# Side-chain swaps in a minibinder against a Rhodanobacteraceae hemerythrin-domain protein

A glutamate stands out in this mostly helical site, with further acidic residues on one side and a hydrophobic patch on the other. It belongs to the target, a hemerythrin HHE cation binding domain-containing protein from Rhodanobacteraceae, which a 93-residue minibinder engages through two helices.

Target sequence: MSETIFEALRESHATQRSLVRKLQRSEPGPHRVELFTALRIELAAHEAAEERYLYVPMLMDDRGLHSSRDALADHHKMDDLIEEMQTRNHAGRSWTANLAKLSEELHDHLREEEKIFFQLAGKILTAPQKTGLAKKYRKDFAAHEKRLRAE

Starting binder: RRRRRLLRRLDDEEDREFLEFLQEQLERLKSFVSSGSGGSGNPDFVFLLAERQYKRFVRNNPDQASDDIEELWREIRSIYRNHKARRRARRRQ

Predicted starting complex, target first:
Amino acid sequence: MSETIFEALRESHATQRSLVRKLQRSEPGPHRVELFTALRIELAAHEAAEERYLYVPMLMDDRGLHSSRDALADHHKMDDLIEEMQTRNHAGRSWTANLAKLSEELHDHLREEEKIFFQLAGKILTAPQKTGLAKKYRKDFAAHEKRLRAE
Amino acid sequence: RRRRRLLRRLDDEEDREFLEFLQEQLERLKSFVSSGSGGSGNPDFVFLLAERQYKRFVRNNPDQASDDIEELWREIRSIYRNHKARRRARRRQ
């Protein structure tokens, strides 16, 4: 049975949820830095591949325009929070406050995407598109992840 | 130098795929501008997606994007800036 783009995306969503929850429970120190690095890489690779292989196809249908625009705005918000959190001090009140905001934005974004955007995409995309996009998403995700880990 | 080009075969494929992506976005932008369908908001969204992907590509390939990629990106920016300028002029009428 061929994997669909939704199954591939949900796998990354599960990883993102797990990492942000571990971060919220973490103590300051090297492990917290490792968790934040892992979340940052996962989210960056996911966003890059998702935008190219889900949002772009969805933008080609008028029914998908509003959901794609809203989802992209969420990516911008999370990117801004991540950028602010790339400070030397992963223990400060500002950093912790931004983590709470990031967690809220991420959970809300993933819930809306899974319950609304994926349902709409299931109606707009053809069965061949769903499986073909999964393969492209996975290839692009892996390429981004590999390059981000090398840095 | 020849050995470096062979070792970058995966990078060449990525460059080609990204060039094709940018060409597609350019065609979409030209279509929106020429058709006059500015109510959809698609030109802004097409540009935002292209810009995000371009920034990622440059970050991942810091040695340099090909001349073709840079030329295509410059054309995309020019078309979008002209579109925004015309939109502002119409609103002032």
């Amino acid at each position: 049975m061929s994997e669909t783009i939704f199954e591939a995306l949900r796998e990354s969503h599960a990883t993102q949820r797990s990492l942000v929850r571990k971060l919220q429970r973490s103590e300051p120190g090297p492990h917290r830095v490792e968790l934040f690095t892992a979340l940052r890489i996962e989210l960056a690779a996911h966003e890059a591949a998702e935008e190219r292989y889900l949002y772009v196809p969805m933008l080609m249908d008028d029914r998908g325009l509003h959901s794609s625009r809203d989802a992209l705005a969420d990516h911008h918000k999370m990117d801004d929070l991540i950028e602010e959190m790339q400070t030397r001090n992963h223990a400060g009140r500002s950093w912790t406050a931004n983590l709470a905001k990031l967690s809220e934005e991420l959970h809300d974004h993933l819930r809306e995407e899974e319950k609304i955007f994926f349902q709409l995409a299931g109606k707009i995309l053809t069965a061949p598109q769903k499986t073909g996009l999964a393969k492209k998403y996975r290839k692009d995700f892996a390429a981004h992840e590999k390059r981000l880990r090398a840095e | 130098r020849r050995r470096r080009r062979l070792l970058r075969r995966l990078d060449d494929e990525e460059d080609r795929e990204f060039l094709e992506f940018l060409q597609e976005q350019l065609e979409r932008l030209k279509s929106f501008v020429s058709s006059g369908s500015g109510g959809s908001g698609n030109p802004d969204f097409v540009f935002l997606l292209a810009e995000r992907q371009y920034k990622r590509f440059v970050r991942n390939n810091p040695d340099q994007a090909s001349d073709d990629i840079e030329e295509l990106w410059r054309e995309i920016r020019s078309i979008y800036r002209n579109h925004k300028a015309r939109r502002r002029a119409r609103r002032r009428q």

All structures and binding effects described here are computed, not measured. Each round makes its swaps on the current lead, the best design up to that point.

## Round 1: D11A

Binder D11, in helix 1, forms a salt bridge with target R147. Relative to the current lead, D11A leaves the predicted association about the same and is not kept. Alanine only grazes R147, but binder L10 now rests against target K146 and R147, which may compensate.

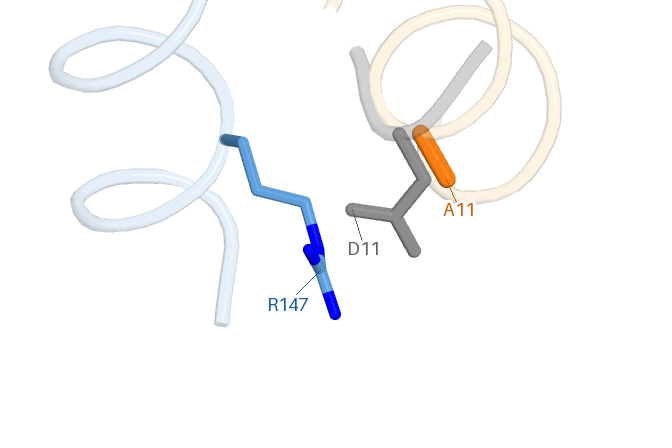
D11A beside target R147, with the old binder laid onto the new pose, the old side chain gray, the new one orange and the target blue. Throughout, dashed lines are the polar contacts of just the one model drawn; the text counts only contacts that most of the models share.

## Round 2: E17A

Binder E17, in helix 1, pairs with target K139. Predicted affinity following E17A turns out lower. Alanine merely brushes target D140, and binder E13 also loses its bridge to K139, so the cost probably comes from leaving that lysine without its acidic partners.

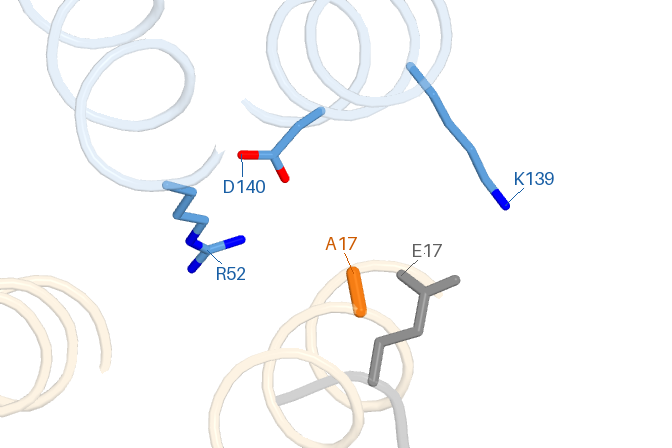
E17A with target R52, K139 and D140.

## Round 3: R52L and N61S

Binder R52, in helix 2, forms salt bridges with target E47, E51 and D79, lies against L72 and hydrogen-bonds to H76. Binder N61, in a loop, skims target R147. The binder bearing R52L and N61S is predicted to underperform the current lead. Neither new residue holds a lasting contact, and the binder shifts on the target. Lost charge pairing is a likely cause, though the two swaps cannot be separated.

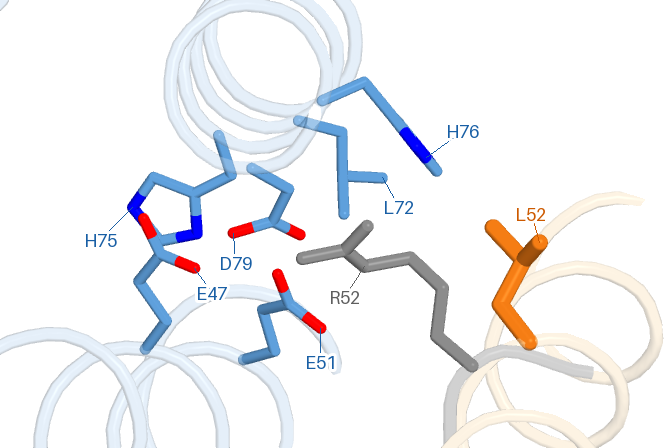
R52L with target E47, E51, L72, H76 and D79.

## Round 4: R52Y

Tyrosine replaces binder R52, the arginine facing the target's acidic cluster. The sequence containing R52Y is expected to bind more loosely. The ring lies against target L72 and H76 but makes no salt bridges, suggesting that packing cannot stand in for charge here.

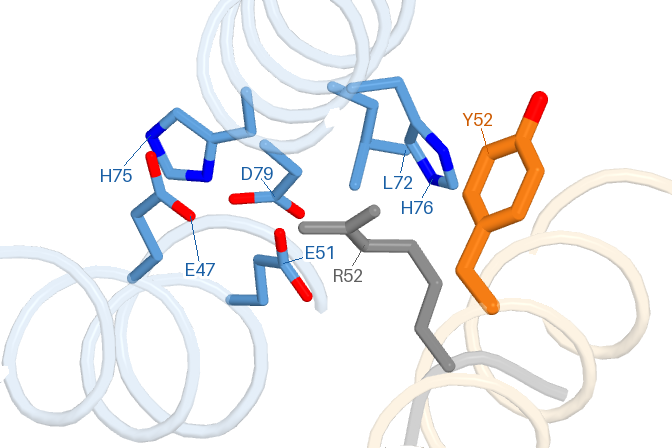
R52Y among target E47, E51, L72, H76 and D79.

## Round 5: R52H

Histidine takes the place of binder R52, which bridges the target's acids and bonds to its H76. Relative to the current lead, R52H weakens the modelled association. Histidine hydrogen-bonds to target E51 and H76 and touches L72, but it is shorter and mostly neutral, probably a poor match for several carboxylates.

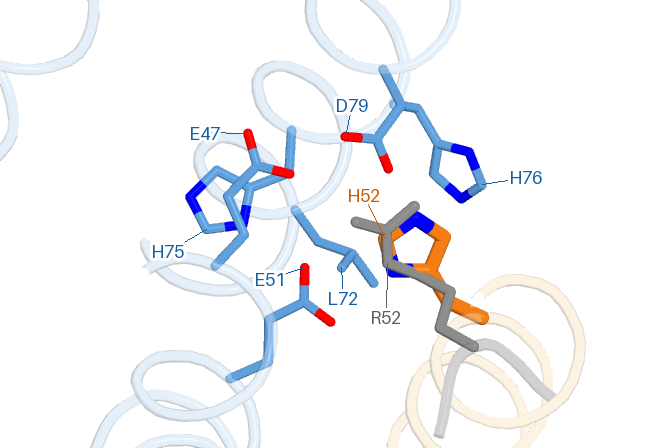
R52H near target E47, E51, L72, H76 and D79.

## Round 6: L48K and R52A

Binder L48, in helix 2, rests on target L72, while binder R52 reaches the acidic cluster. Computed affinity following L48K and R52A turns out lower. Alanine still touches L72, and lysine hardly does. The lysine finds no salt bridge, so a positive charge one turn away apparently does not replace the arginine.

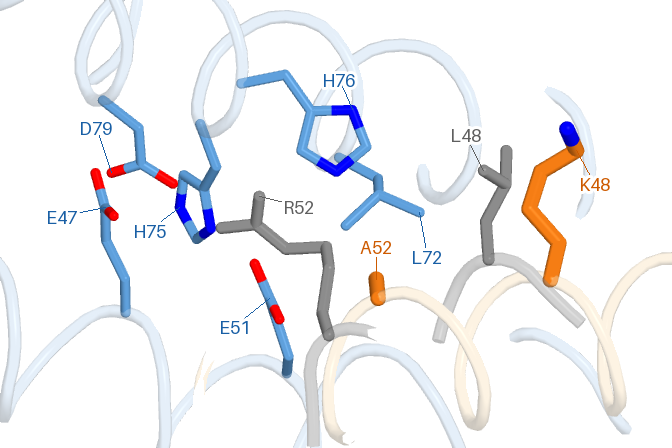
L48K and R52A with target E47, E51, L72, H76 and D79.

## Round 7: L49S

Binder L49, in helix 2, nestles among target E51, V56, L59 and L72. The binder bearing L49S is predicted to underperform the current lead by a wide margin. Serine scarcely reaches V56 and L59, and this small polar side chain likely leaves a hydrophobic hollow unfilled.

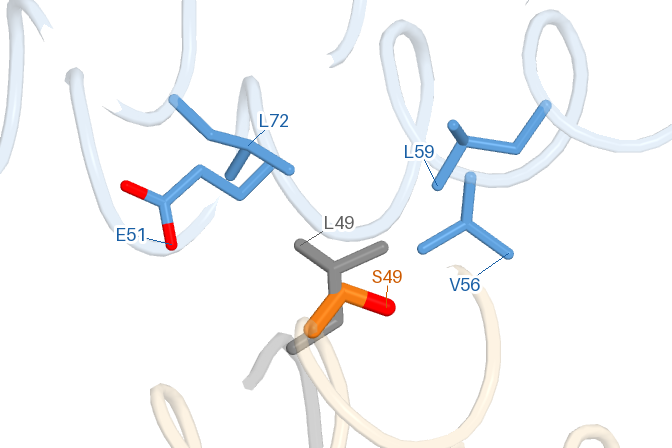
L49S with target E51, V56, L59 and L72.

## Round 8: R52F

Phenylalanine replaces binder R52, the partner of target E47, E51 and D79. The sequence containing R52F is predicted to bind far more loosely. The binder cannot be placed reliably, so new contacts are unknown. A nonpolar ring presumably suits the acids poorly, but why it fares worse than tyrosine is unresolved.

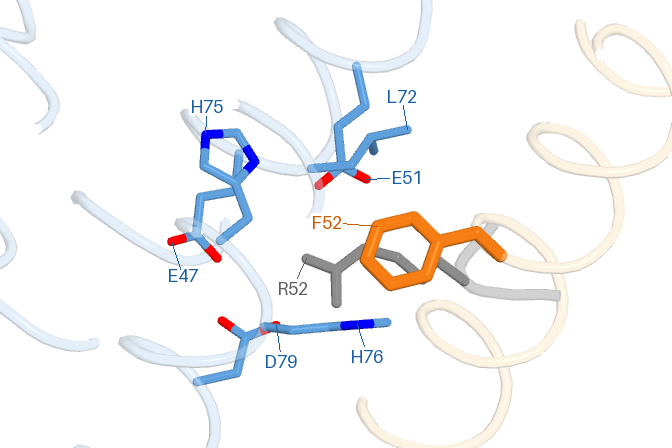
R52F with target E47, E51, L72, H76 and D79.

## Round 9: E14D and R56V

Binder E14, in helix 1, pairs with target R147. Binder R56, in helix 2, pairs with target E51 and touches A48 and H144. Predicted affinity following E14D and R56V turns out lower. Aspartate only grazes target A143 and R147, as valine does H144. Both salt bridges are gone, and either loss could be responsible.

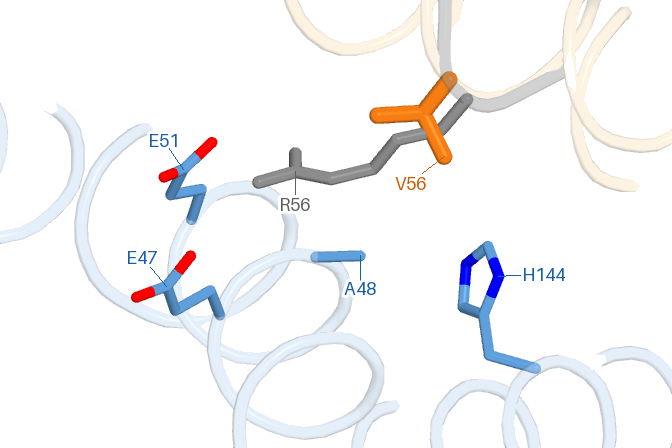
R56V with target E47, A48, E51 and H144.

## Round 10: L49K

Lysine replaces binder L49, which sits against target E51, V56, L59 and L72. Relative to the current lead, L49K greatly weakens the predicted association. No dependable binding arrangement emerges. Burying a charge among hydrophobic residues is probably costly, even with E51 nearby.

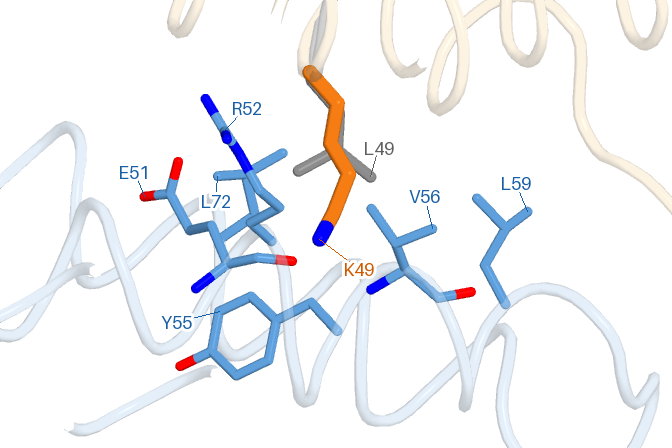
L49K laid onto the earlier design's pose, with target E51, V56, L59 and L72.

## Round 11: F21W

Binder F21, in helix 1, leans on the target's R52. The binder bearing F21W is predicted to outperform the current lead and replaces it. Tryptophan keeps that contact, reaches target Y53 and hydrogen-bonds to the backbone of target R52. Its larger ring and NH donor plausibly explain the gain.

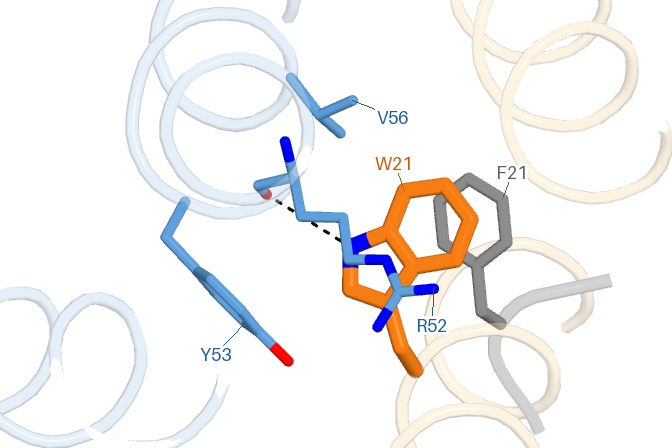
F21W with target R52, Y53 and V56.

## Round 12: G41D

Binder G41, at the start of helix 2, has no stable contact with the target. The sequence containing G41D is expected to bind more tightly, and the swap is carried forward with F21W. Aspartate settles against target L65, and binder W21 gains contact with target V56. Besides adding contact, aspartate may steady the helix's first turn better than flexible glycine.

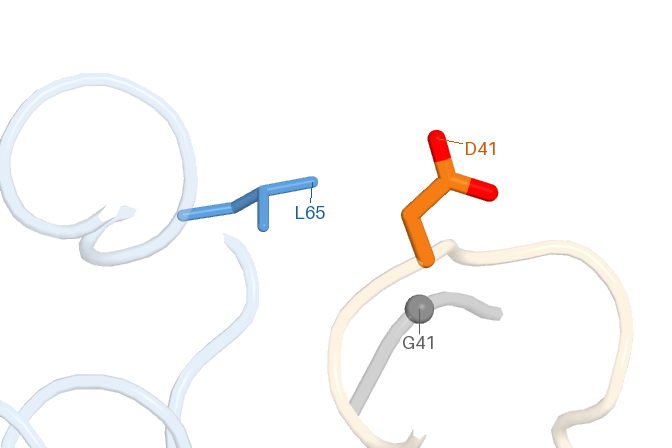
G41D beside target L65.

## Round 13: L22F

Binder L22, in helix 1, makes no lasting target contact. Relative to the current lead, L22F sharply weakens the modelled association. Phenylalanine makes none either, yet binder E13, W21 and V46 lose their packing against target K139, V56 and L59, respectively. The bulkier ring may disturb how the binder's helices fit together.

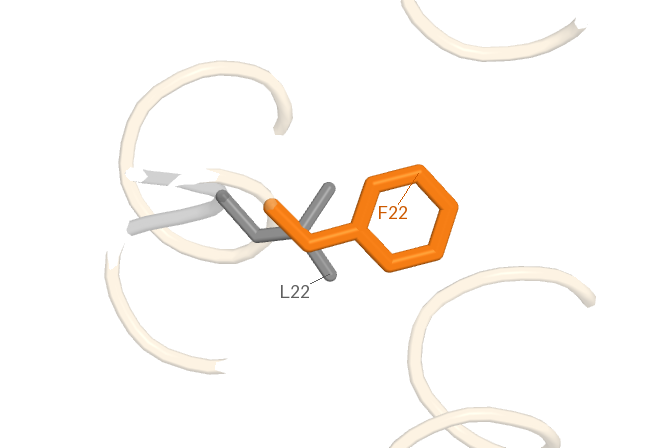
L22F, with no target residue close enough to draw.

## Round 14: G39K

Binder G39 lies in a loop and does not engage the target. Computed affinity following G39K turns out essentially unchanged, and the swap is dropped. Lysine finds no partner either and probably faces solvent.

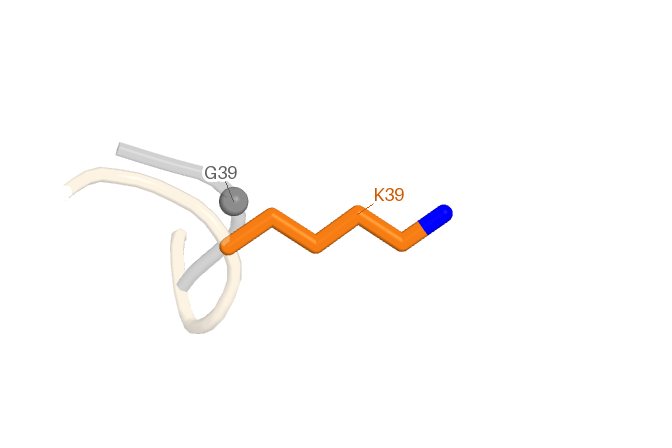
L39's position is shown as G39K, with no target residue near enough to draw.

## Round 15: S40R and R52Q

Binder S40, in a loop, brushes target D62, and binder R52 bridges the acidic cluster. The binder bearing S40R and R52Q is predicted to fall far short of the current lead. The new arginine has no stable partner, while glutamine touches and hydrogen-bonds to target H76 alone. Lost salt bridges fit the other swaps at binder position 52, though S40R may share the blame.

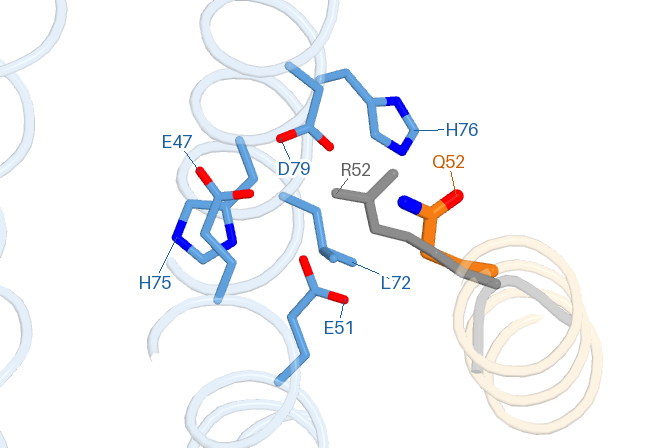
R52Q with target E47, E51, L72, H76 and D79.

## Round 16: L49I and N60L

In the current lead, binder L49 touches target E51, Y55, V56 and L72. Binder N60, also in helix 2, meets target R147 through packing and a backbone hydrogen bond. The sequence containing L49I and N60L is predicted to bind more tightly, and both swaps are kept. Isoleucine retains E51, V56 and L72, while leucine spreads across target R147, L148 and E151. That wider coverage may be the benefit, but neither swap is tested alone.

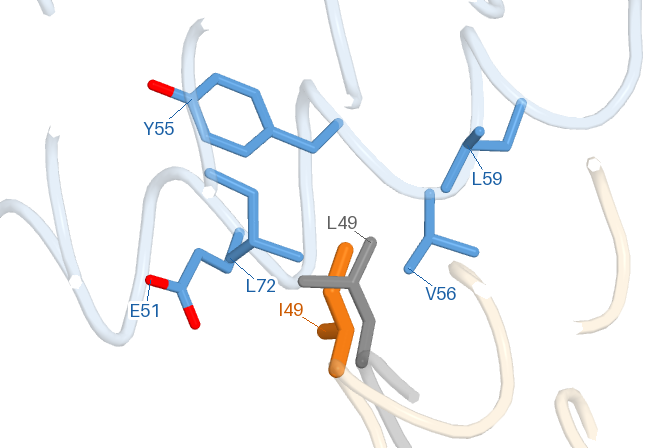
L49I with target E51, Y55, V56, L59 and L72.

## Round 17: N61Y

Binder N61 now hydrogen-bonds to target R147 from its loop. Relative to the current lead, N61Y does not appreciably alter the predicted association and is not kept. Tyrosine lies against R147, but binder D11 and E14 lose their salt bridges to it, perhaps an even trade.

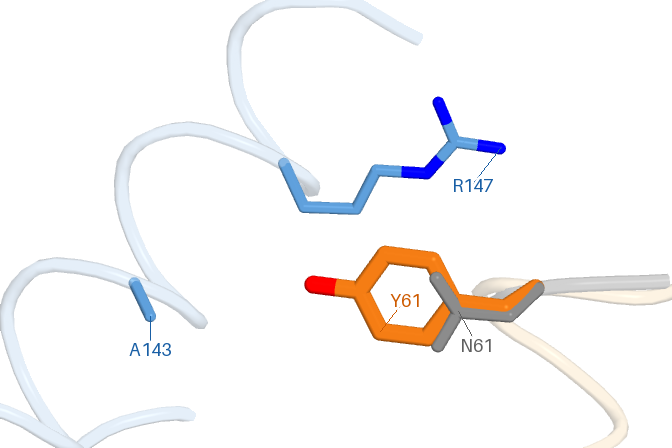
N61Y with target A143 and R147.

## F21W, G41D, L49I and N60L together

The best design carries these four swaps. It is predicted to bind far better than the starting binder, and its interface is modelled with confidence.

Final binder: RRRRRLLRRLDDEEDREFLEWLQEQLERLKSFVSSGSGGSDNPDFVFLIAERQYKRFVRLNPDQASDDIEELWREIRSIYRNHKARRRARRRQ

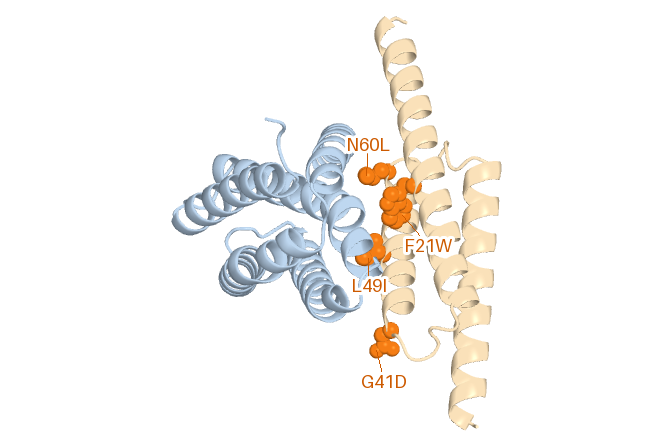
The whole final complex, with the target pale blue, the binder pale orange and the side chains that differ from the start as orange spheres.

## What this target wants from a binder

The predictions favor two anchors on binder helix 2. One is arginine at position 52, long and charged enough to pair with target E47, E51 and D79. The other is leucine or isoleucine at 49, against target V56 and L72.

Around these, they favor tryptophan at binder position 21, facing target R52 and Y53, and aspartate at 41, beside target L65. Binder E17 is worth keeping opposite target K139. Support for binder E14, R56 and L60 comes only from paired swaps, while the single swaps at binder positions 11, 39 and 61 make little predicted difference.

The predictions argue against neutral or aromatic side chains at binder position 52, small polar or charged ones at 49, and a bulky ring at 22, even though that position has no steady contact with the target.